Nanobody mutations against an archaeal multi-ubiquitin domain-containing protein

Target, a multi-ubiquitin domain-containing protein from Archaea (possibly a single domain): MQIENEQCTRHFNIFVNARRHSWEDKTINYSQVVDLAFPPPHGPNEVFTVQYSRGPKENREGTLVEGQEVEIKSGMVFDVTRTDKS

Starting nanobody, numbered sequentially along the chain: QVQLVESGGGVVQPGRSLRLSCAASGSISKLNAIGWYRQAPGKQRELVASIITGANAINYADSVKGRFTISRDNSKNTMYLQMNSLKPEDTAVYYCYARAGYYYYYYSGSYKDYWGQGTQVTVSS

Here is the predicted structure of the unmutated complex.
């Protein structure tokens, strides 16, 4: 038996702040993208804006907000901006 | 619902090695991140090593690169920190850390941070 073989694991190549990642799910959520860009934990005053482009046909670009997830495809680009509340 | 229990800390001489273990219990089927942090007296808690699990993206603090190795055994819900060539400046309380998402059914993209109680590592001649 192929234990946990590669055929059961889908990998998508995505870019987060220009860094390539091999992501193992067809979806990604806000928190996961932020963690890829800026390793947790995060400070209480840090605010993250997540923008994406080159997404799937039905959702090619947009802003990903807290509590949301999006379907991905290989080549999808995420740009994460960190700001401090003032 | 995640409980983290560290073990493996102690007092060692410079140049020696220690291996820290962190056993996770509870509902950790969808961990987003795991890692080790440390805090020396009078200093802020700092990242030592982390894994972003969906991408297996590993990060190390510059001060430990080449000496420390983070790893995990998913079948045992356990992560490890192998600490080689220990130096006095590595003396600190080491904390196991996990970031878990809520169950998919309720809130996509939600998460919670979990910390262990810490284990003391002292490197002294």
């Amino acid at each position: 038996m192929q234990i946990e073989n590669e055929q059961c694991t889908r990998h998508f190549n995505i870019f987060v702040n220009a860094r390539r990642h091999s992501w193992e799910d067809k979806t990604i959520n806000y928190s996961q993208v932020v963690d890829l860009a800026f390793p947790p934990p995060h400070g209480p005053n840090e605010v993250f804006t997540v923008q994406y482009s080159r997404g799937p046909k039905e959702n090619r670009e947009g802003t990903l907000v807290e509590g949301q997830e999006v379907e991905i495809k290989s080549g999808m680009v995420f740009d994460v901006t960190r700001t401090d509340k003032s | 619902q995640v409980q983290l229990v560290e073990s493996g800390g102690g007092v060692v001489q410079p140049g020696r090695s220690l291996r820290l273990s962190c056993a996770a219990s509870g509902s950790i089927s969808k961990l987003n991140a795991i890692g080790w942090y440390r805090q020396a007296p009078g200093k802020q808690r700092e990242l030592v090593a982390s894994i972003i699990t969906g991408a297996n993206a590993i990060n190390y603090a510059d001060s430990v690169k080449g000496r420390f190795t983070i790893s995990r055994d998913n079948s045992k819900n356990t992560m490890y920190l192998q600490m080689n060539s220990l130096k006095p400046e590595d003396t600190a309380v080491y904390y196991c850390y996990a970031r878990a998402g809520y169950y998919y059914y309720y809130y996509s993209g939600s998460y919670k941070d979990y910390w262990g109680q810490g284990t003391q590592v002292t490197v002294s001649s």

All structures and binding effects described here are computed predictions rather than measurements.

1. Threonine in place of the binder's Asn32 (CDR1), with asparagine in place of Gly54 (CDR2), likely left complex formation unaffected. Asn32 had only grazed the target, and threonine found no lasting partner. Asn54 traded a backbone hydrogen bond with target Glu24 for packing against Trp23 and a hydrogen bond to Asp25, while binder Ala55 lost contact with target His21. These changes may have cancelled out, and the starting design remained the parent sequence.

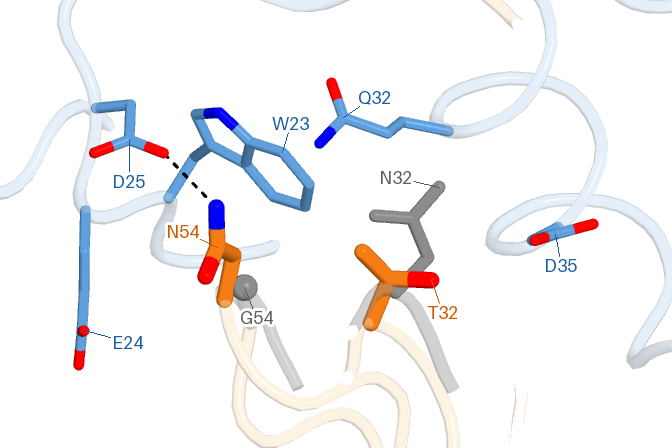
Asn54 and Thr32 near target Trp23, Glu24, Asp25, Gln32 and Asp35, with old side chains gray, new ones orange and target residues blue. These views use one predicted model apiece and draw its polar contacts as dashes; the discussion ignores those that don't recur across predictions.

2. The variant with histidine in place of Arg99 and arginine in place of Tyr111, both in CDR3, showed a predicted loss in affinity. It could not be placed reliably on the target. Arg99 had formed a salt bridge with target Asp35 and lain against Pro40, while Tyr111 had covered target Ser31. Histidine is shorter than arginine and mostly uncharged, so a broken salt bridge is plausible, although either mutation could have been responsible.

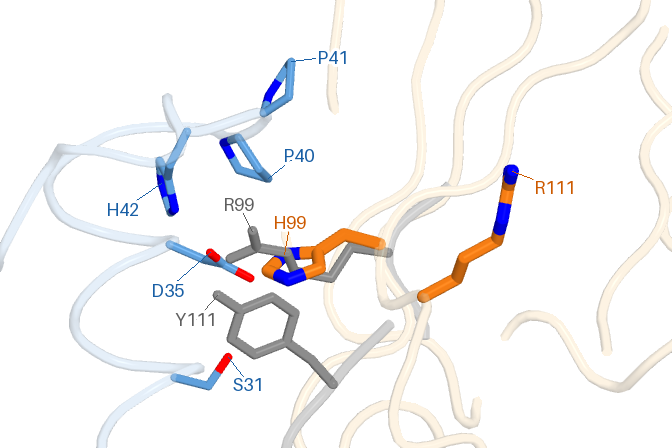
His99 and Arg111 with target Ser31, Asp35 and Pro40 to His42.

3. With phenylalanine in place of Tyr97 and asparagine in place of Tyr111, the predicted advantage went to the parent sequence. The variant's binding mode was uncertain. Tyr97, at the base of CDR3, had rested against target Pro40 and Pro41. Phenylalanine keeps the ring that suits prolines, whereas asparagine removes the ring beside target Ser31, but the two effects were not separated.

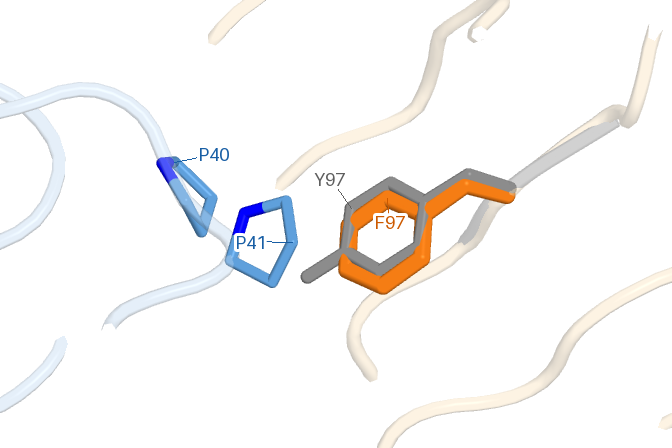
Phe97 beside target Pro40 and Pro41, overlaid on the parent's pose.

4. With isoleucine in place of Thr53 and leucine in place of Gly54, the binder was predicted to hold the target about as tightly as the parent sequence, which was retained. Position 53 contributed little with either side chain. Leu54 kept the backbone bond to target Glu24 and leaned against Trp23, and binder Tyr111 gained packing and a hydrogen bond with target Gln32. Perhaps offsetting this, binder Ile52 and Ala55 lost contact with target Asp35 and His21, respectively.

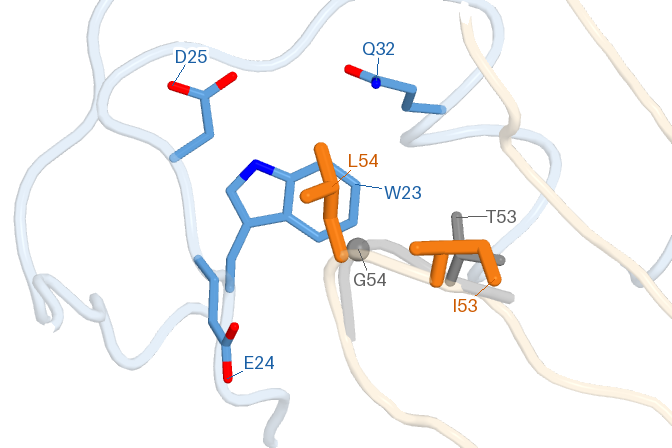
Leu54 and Ile53 near target Trp23, Glu24 and Asp25.

5. Valine in place of Ile52 likely disfavored complex formation. This CDR2 isoleucine had nestled against Asp35 and Leu36 on the target's helix, and the variant had no dependable modelled position. Valine is just one carbon smaller, which suggests that the site needed the full reach of isoleucine.

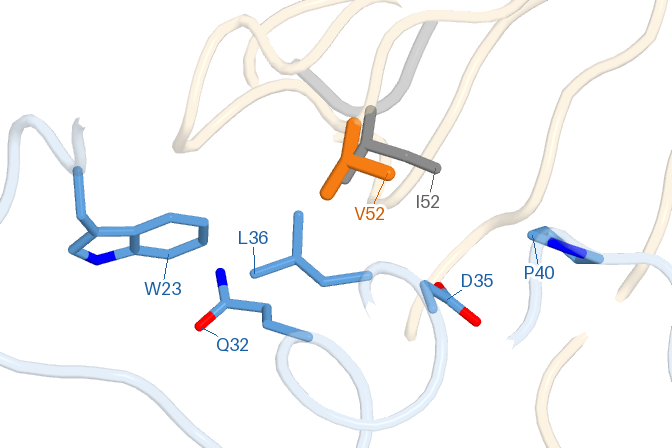
Val52 with target Trp23, Asp35, Leu36 and Pro40.

6. The variant with glutamine in place of Asn32 and tyrosine in place of Ser108 showed a large predicted gain in affinity and became the parent sequence. Where asparagine had scarcely reached the helix, glutamine hydrogen-bonded to target Ser31, including its backbone, and to Asp35, and lay against the target's own Gln32. Its extra methylene probably brought the amide within range. In CDR3, Tyr108 replaced serine's hydrogen bond to target Glu69 with packing and a backbone bond at Gly67. The gain belonged to the pair, since neither mutation was made alone.

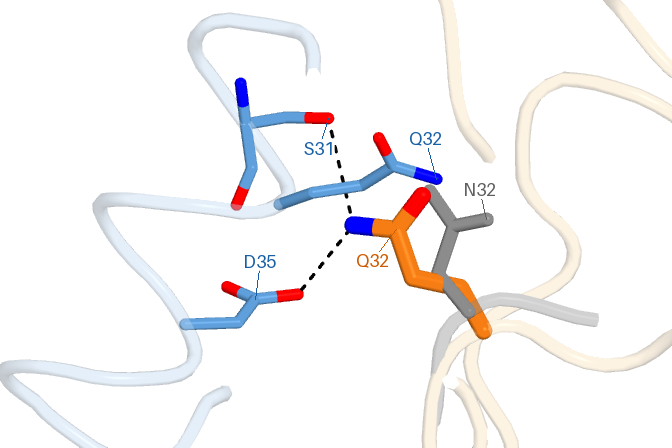
Binder Gln32, replacing asparagine, with target Ser31, Gln32 and Asp35.

7. Lysine in place of Tyr108, compared with the new parent sequence, gave a tie in predicted binding. Lysine gave up the contacts with target Gly67 and instead lay along Glu69, forming a salt bridge. Such different side chains performing alike suggested a tolerant position. Tyr108 was kept.

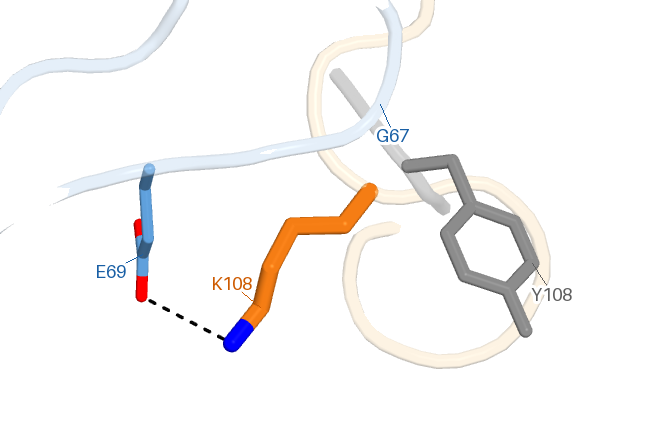
Lys108 near target Gly67 and Glu69.

8. With phenylalanine in place of Tyr97 and tyrosine in place of Arg99, the binder was predicted to hold the target far more loosely than the parent sequence did. No convincing arrangement of the complex emerged. Tyrosine cannot reproduce arginine's salt bridge to target Asp35, a reading that also fits variant 2. However, Phe97 also appeared in variant 3, so losing the hydroxyl near the target's prolines may have mattered too.

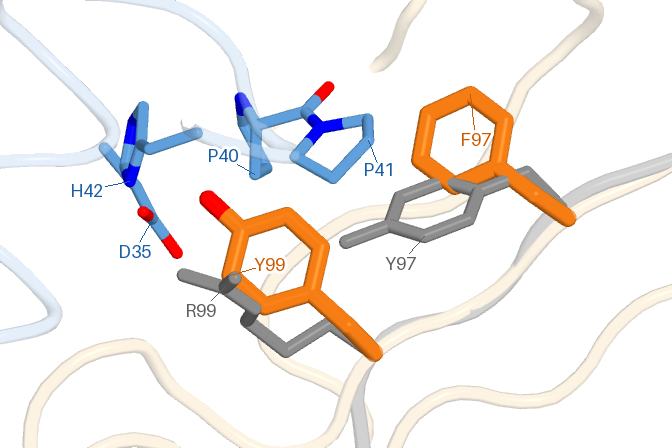
Tyr99 and Phe97 near target Asp35, Pro40 and Pro41, overlaid on the parent's pose.

9. Glutamate in place of the binder's Gln32 likely disfavored complex formation strongly. The model could no longer settle on a bound position. Glutamate has nearly the same shape as glutamine, but lacks the amide's hydrogen-bond donor and would bring a negative charge up to target Asp35. Both differences probably worked against the bonds that glutamine had made with target Ser31 and Asp35.

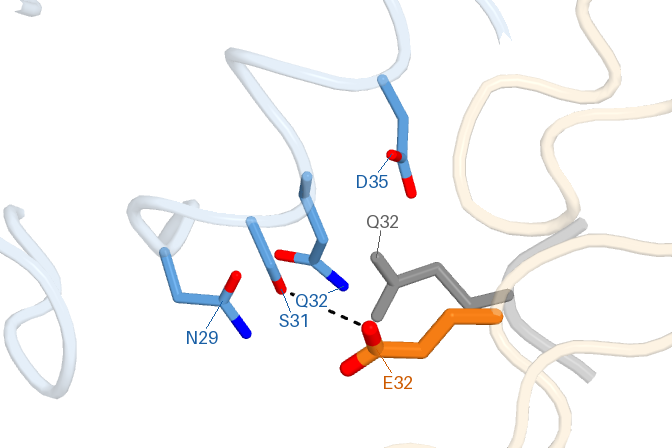
Binder Glu32 with target Asn29, Ser31, Gln32 and Asp35.

10. The variant with lysine in place of Tyr102, in CDR3, showed a predicted gain in affinity and became the parent sequence. Tyrosine had simply rested against target Gln32. Lysine formed salt bridges with target Asp25 and Glu69 and a hydrogen bond to Thr27, so its long, positive side chain appeared well matched to this acidic patch. Binder Tyr103 also gained a hydrogen bond to target Asp25, while the backbone of binder Ile58 lost one to target Arg19.

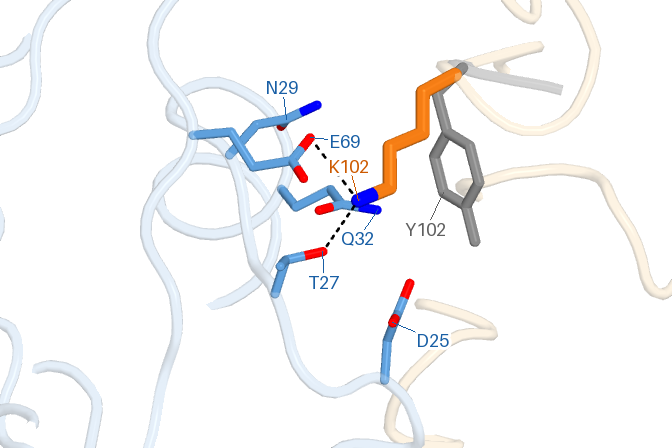
Lys102 with target Asp25, Thr27, Gln32 and Glu69.

11. With lysine in place of Asn59 (CDR2) and glutamine in place of Tyr97, predicted binding favored the parent sequence by a wide margin. The variant's placement was unreliable. Both original residues had touched the target's proline loop, Asn59 at Pro39 and Tyr97 at Pro40 and Pro41. Glutamine offers no flat ring, and lysine may have been unwelcome near target Arg19, but neither explanation was tested separately.

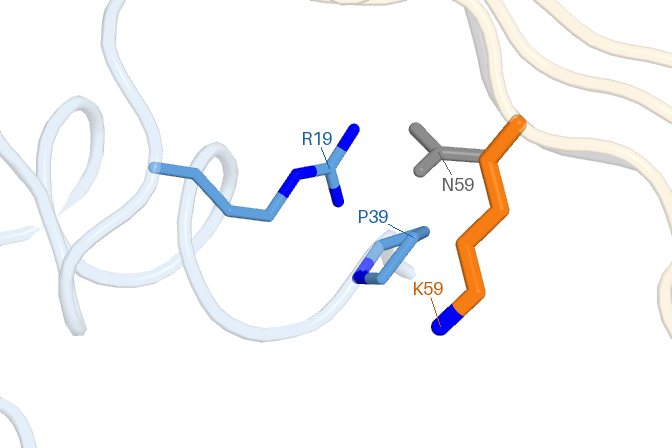
Lys59 near target Arg19 and Pro39, overlaid on the parent's pose.

12. With threonine in place of Ala55, the binder was predicted to grip the target much more weakly than the parent sequence did. Alanine had fitted against target His21 and Trp23. Threonine kept Trp23, exchanged His21 for Leu36 and hydrogen-bonded to the backbone of Ser22. Elsewhere, binder Lys102 touched target Gln32, and framework Leu47 left target Pro39. The contacts alone did not explain so large a loss, though the branched side chain may have shifted a close-fitting loop.

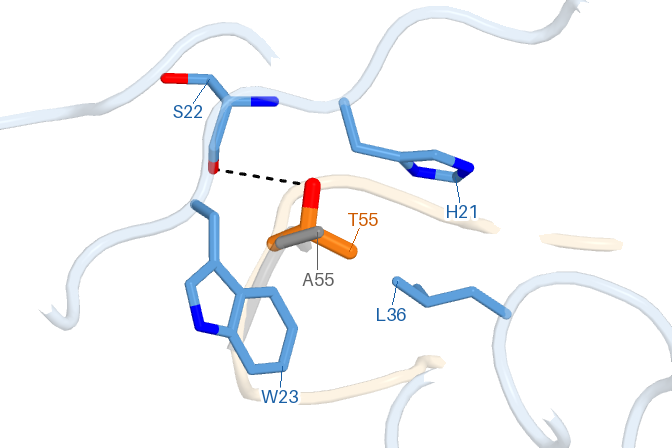
Thr55 with target His21, Ser22, Trp23 and Leu36.

13. Leucine in place of Ile52, with glycine in place of Asn59, likely disfavored complex formation by a large margin. Leu52 still met target Asp35 and Leu36 and even reached Pro40, but glycine abandoned Pro39. Binder Ala33 and Leu47 also came away from the target's prolines, and Gly54 lost its backbone bond to target Glu24. Either the altered branching at position 52 or the missing side chain at 59 could have unsettled this wider fit.

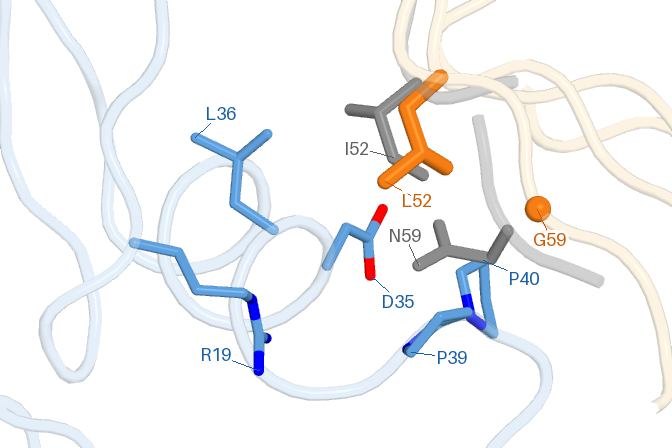
Leu52 and Gly59 with target Asp35, Leu36, Pro39 and Pro40.

14. The variant with lysine in place of Gly54 and tyrosine in place of Lys102 showed essentially no change in predicted affinity. The restored Tyr102 made no persistent contact, and binder Tyr103 lost its hydrogen bond to target Asp25. Lys54, however, formed its own salt bridge with Asp25, lay against Trp23 and preserved the backbone bond to Glu24. It may have compensated by reaching the acidic patch from another loop. The parent sequence kept Gly54 and Lys102.

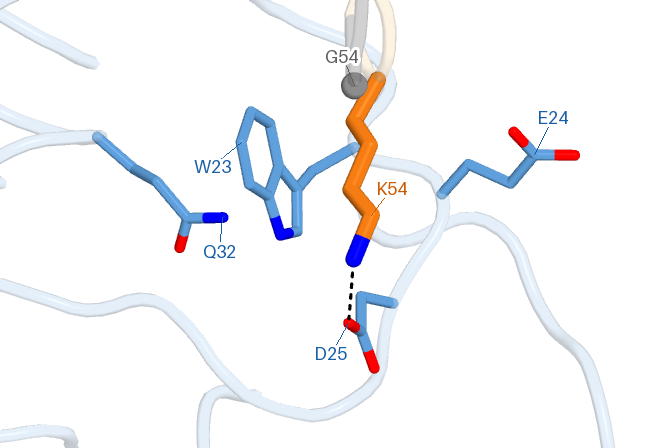
Lys54 with target Trp23, Glu24 and Asp25.

15. With glycine in place of Ile52 and asparagine in place of Ile58, the predicted advantage lay heavily with the parent sequence. The variant had no well-defined binding mode. Ile58 had only brushed target Arg19, whereas Ile52 had filled the space against target Asp35 and Leu36. Given the result with valine, removing that side chain was the likelier cause, although Asn58 may have contributed.

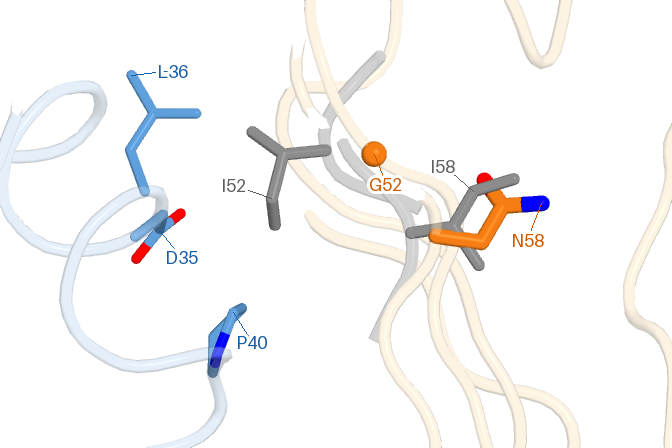
Gly52 and Asn58 with target Asp35, Leu36 and Pro40, overlaid on the parent's pose.

16. With histidine in place of Lys102, the binder was predicted to hold the target far less tightly than the parent sequence did. Histidine made only glancing contact with target Asn29 and Gln32, and the bonds to Asp25, Glu69 and Thr27 disappeared. It probably lacked both the reach and the dependable positive charge needed to span the two carboxylates.

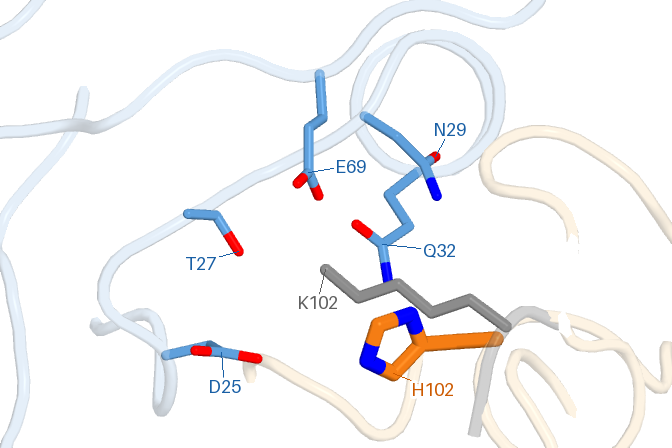
His102 with target Asp25, Thr27, Asn29, Gln32 and Glu69.

17. Alanine in place of Lys102 likely disfavored complex formation. Its methyl group only skimmed target Asn29, leaving the same salt bridges and hydrogen bond unmade. This supported the inference that lysine's charge and length mattered, although the contacts did not show why alanine cost less than histidine.

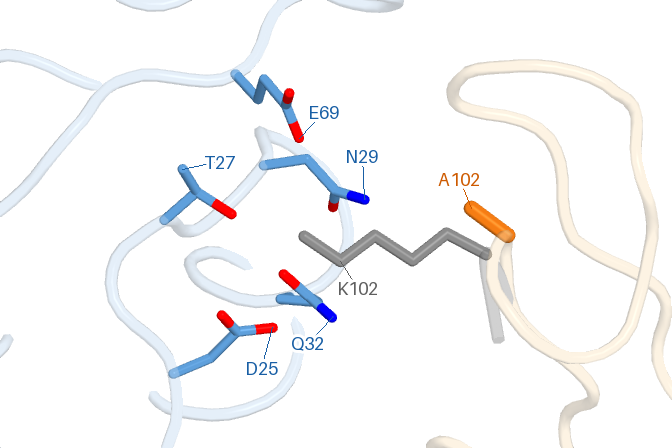
Ala102 with target Asp25, Thr27, Asn29 and Glu69.

The best design overall was variant 10, with glutamine in place of Asn32, lysine in place of Tyr102 and tyrosine in place of Ser108. It was predicted to bind far better than the starting nanobody, and its interface was modelled with confidence, although Tyr108 was no longer among the steady contacts.

Final sequence: QVQLVESGGGVVQPGRSLRLSCAASGSISKLQAIGWYRQAPGKQRELVASIITGANAINYADSVKGRFTISRDNSKNTMYLQMNSLKPEDTAVYYCYARAGKYYYYYYGSYKDYWGQGTQVTVSS

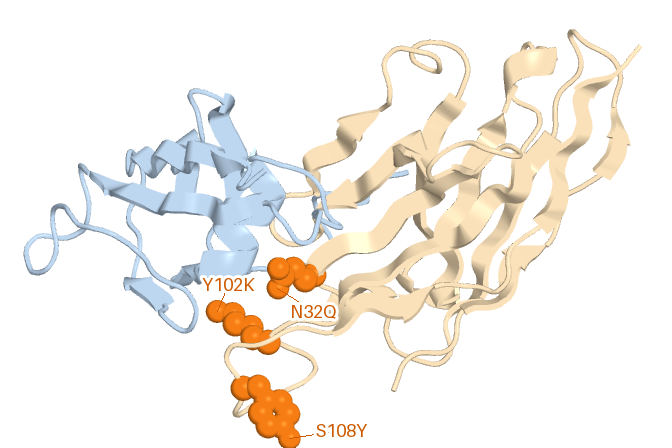
The whole final complex, with the target pale blue, the binder pale orange and the side chains that differ from the start shown as orange spheres.

Against the target's helix, the predictions favored a neutral amide long enough to reach Ser31 and Asp35 (binder Gln32) and a snug hydrophobic side chain at Asp35 and Leu36 (binder Ile52). At the acidic patch of Asp25 and Glu69, they favored a long, positive side chain (binder Lys102), and beside His21 and Trp23, a small one (binder Ala55).

The predictions also supported keeping binder Arg99 paired with target Asp35, Tyr111 over target Ser31, and Asn59 and Tyr97 against the proline loop, though these were only changed in pairs. Framework Tyr37, Leu47 and Trp115 also lined that loop but were never varied. Binder positions 54 and 108 appeared the most tolerant. The predictions argued against a negative charge at binder position 32, a smaller side chain at 52, threonine at 55, and giving up Lys102 without another positive charge within reach of target Asp25.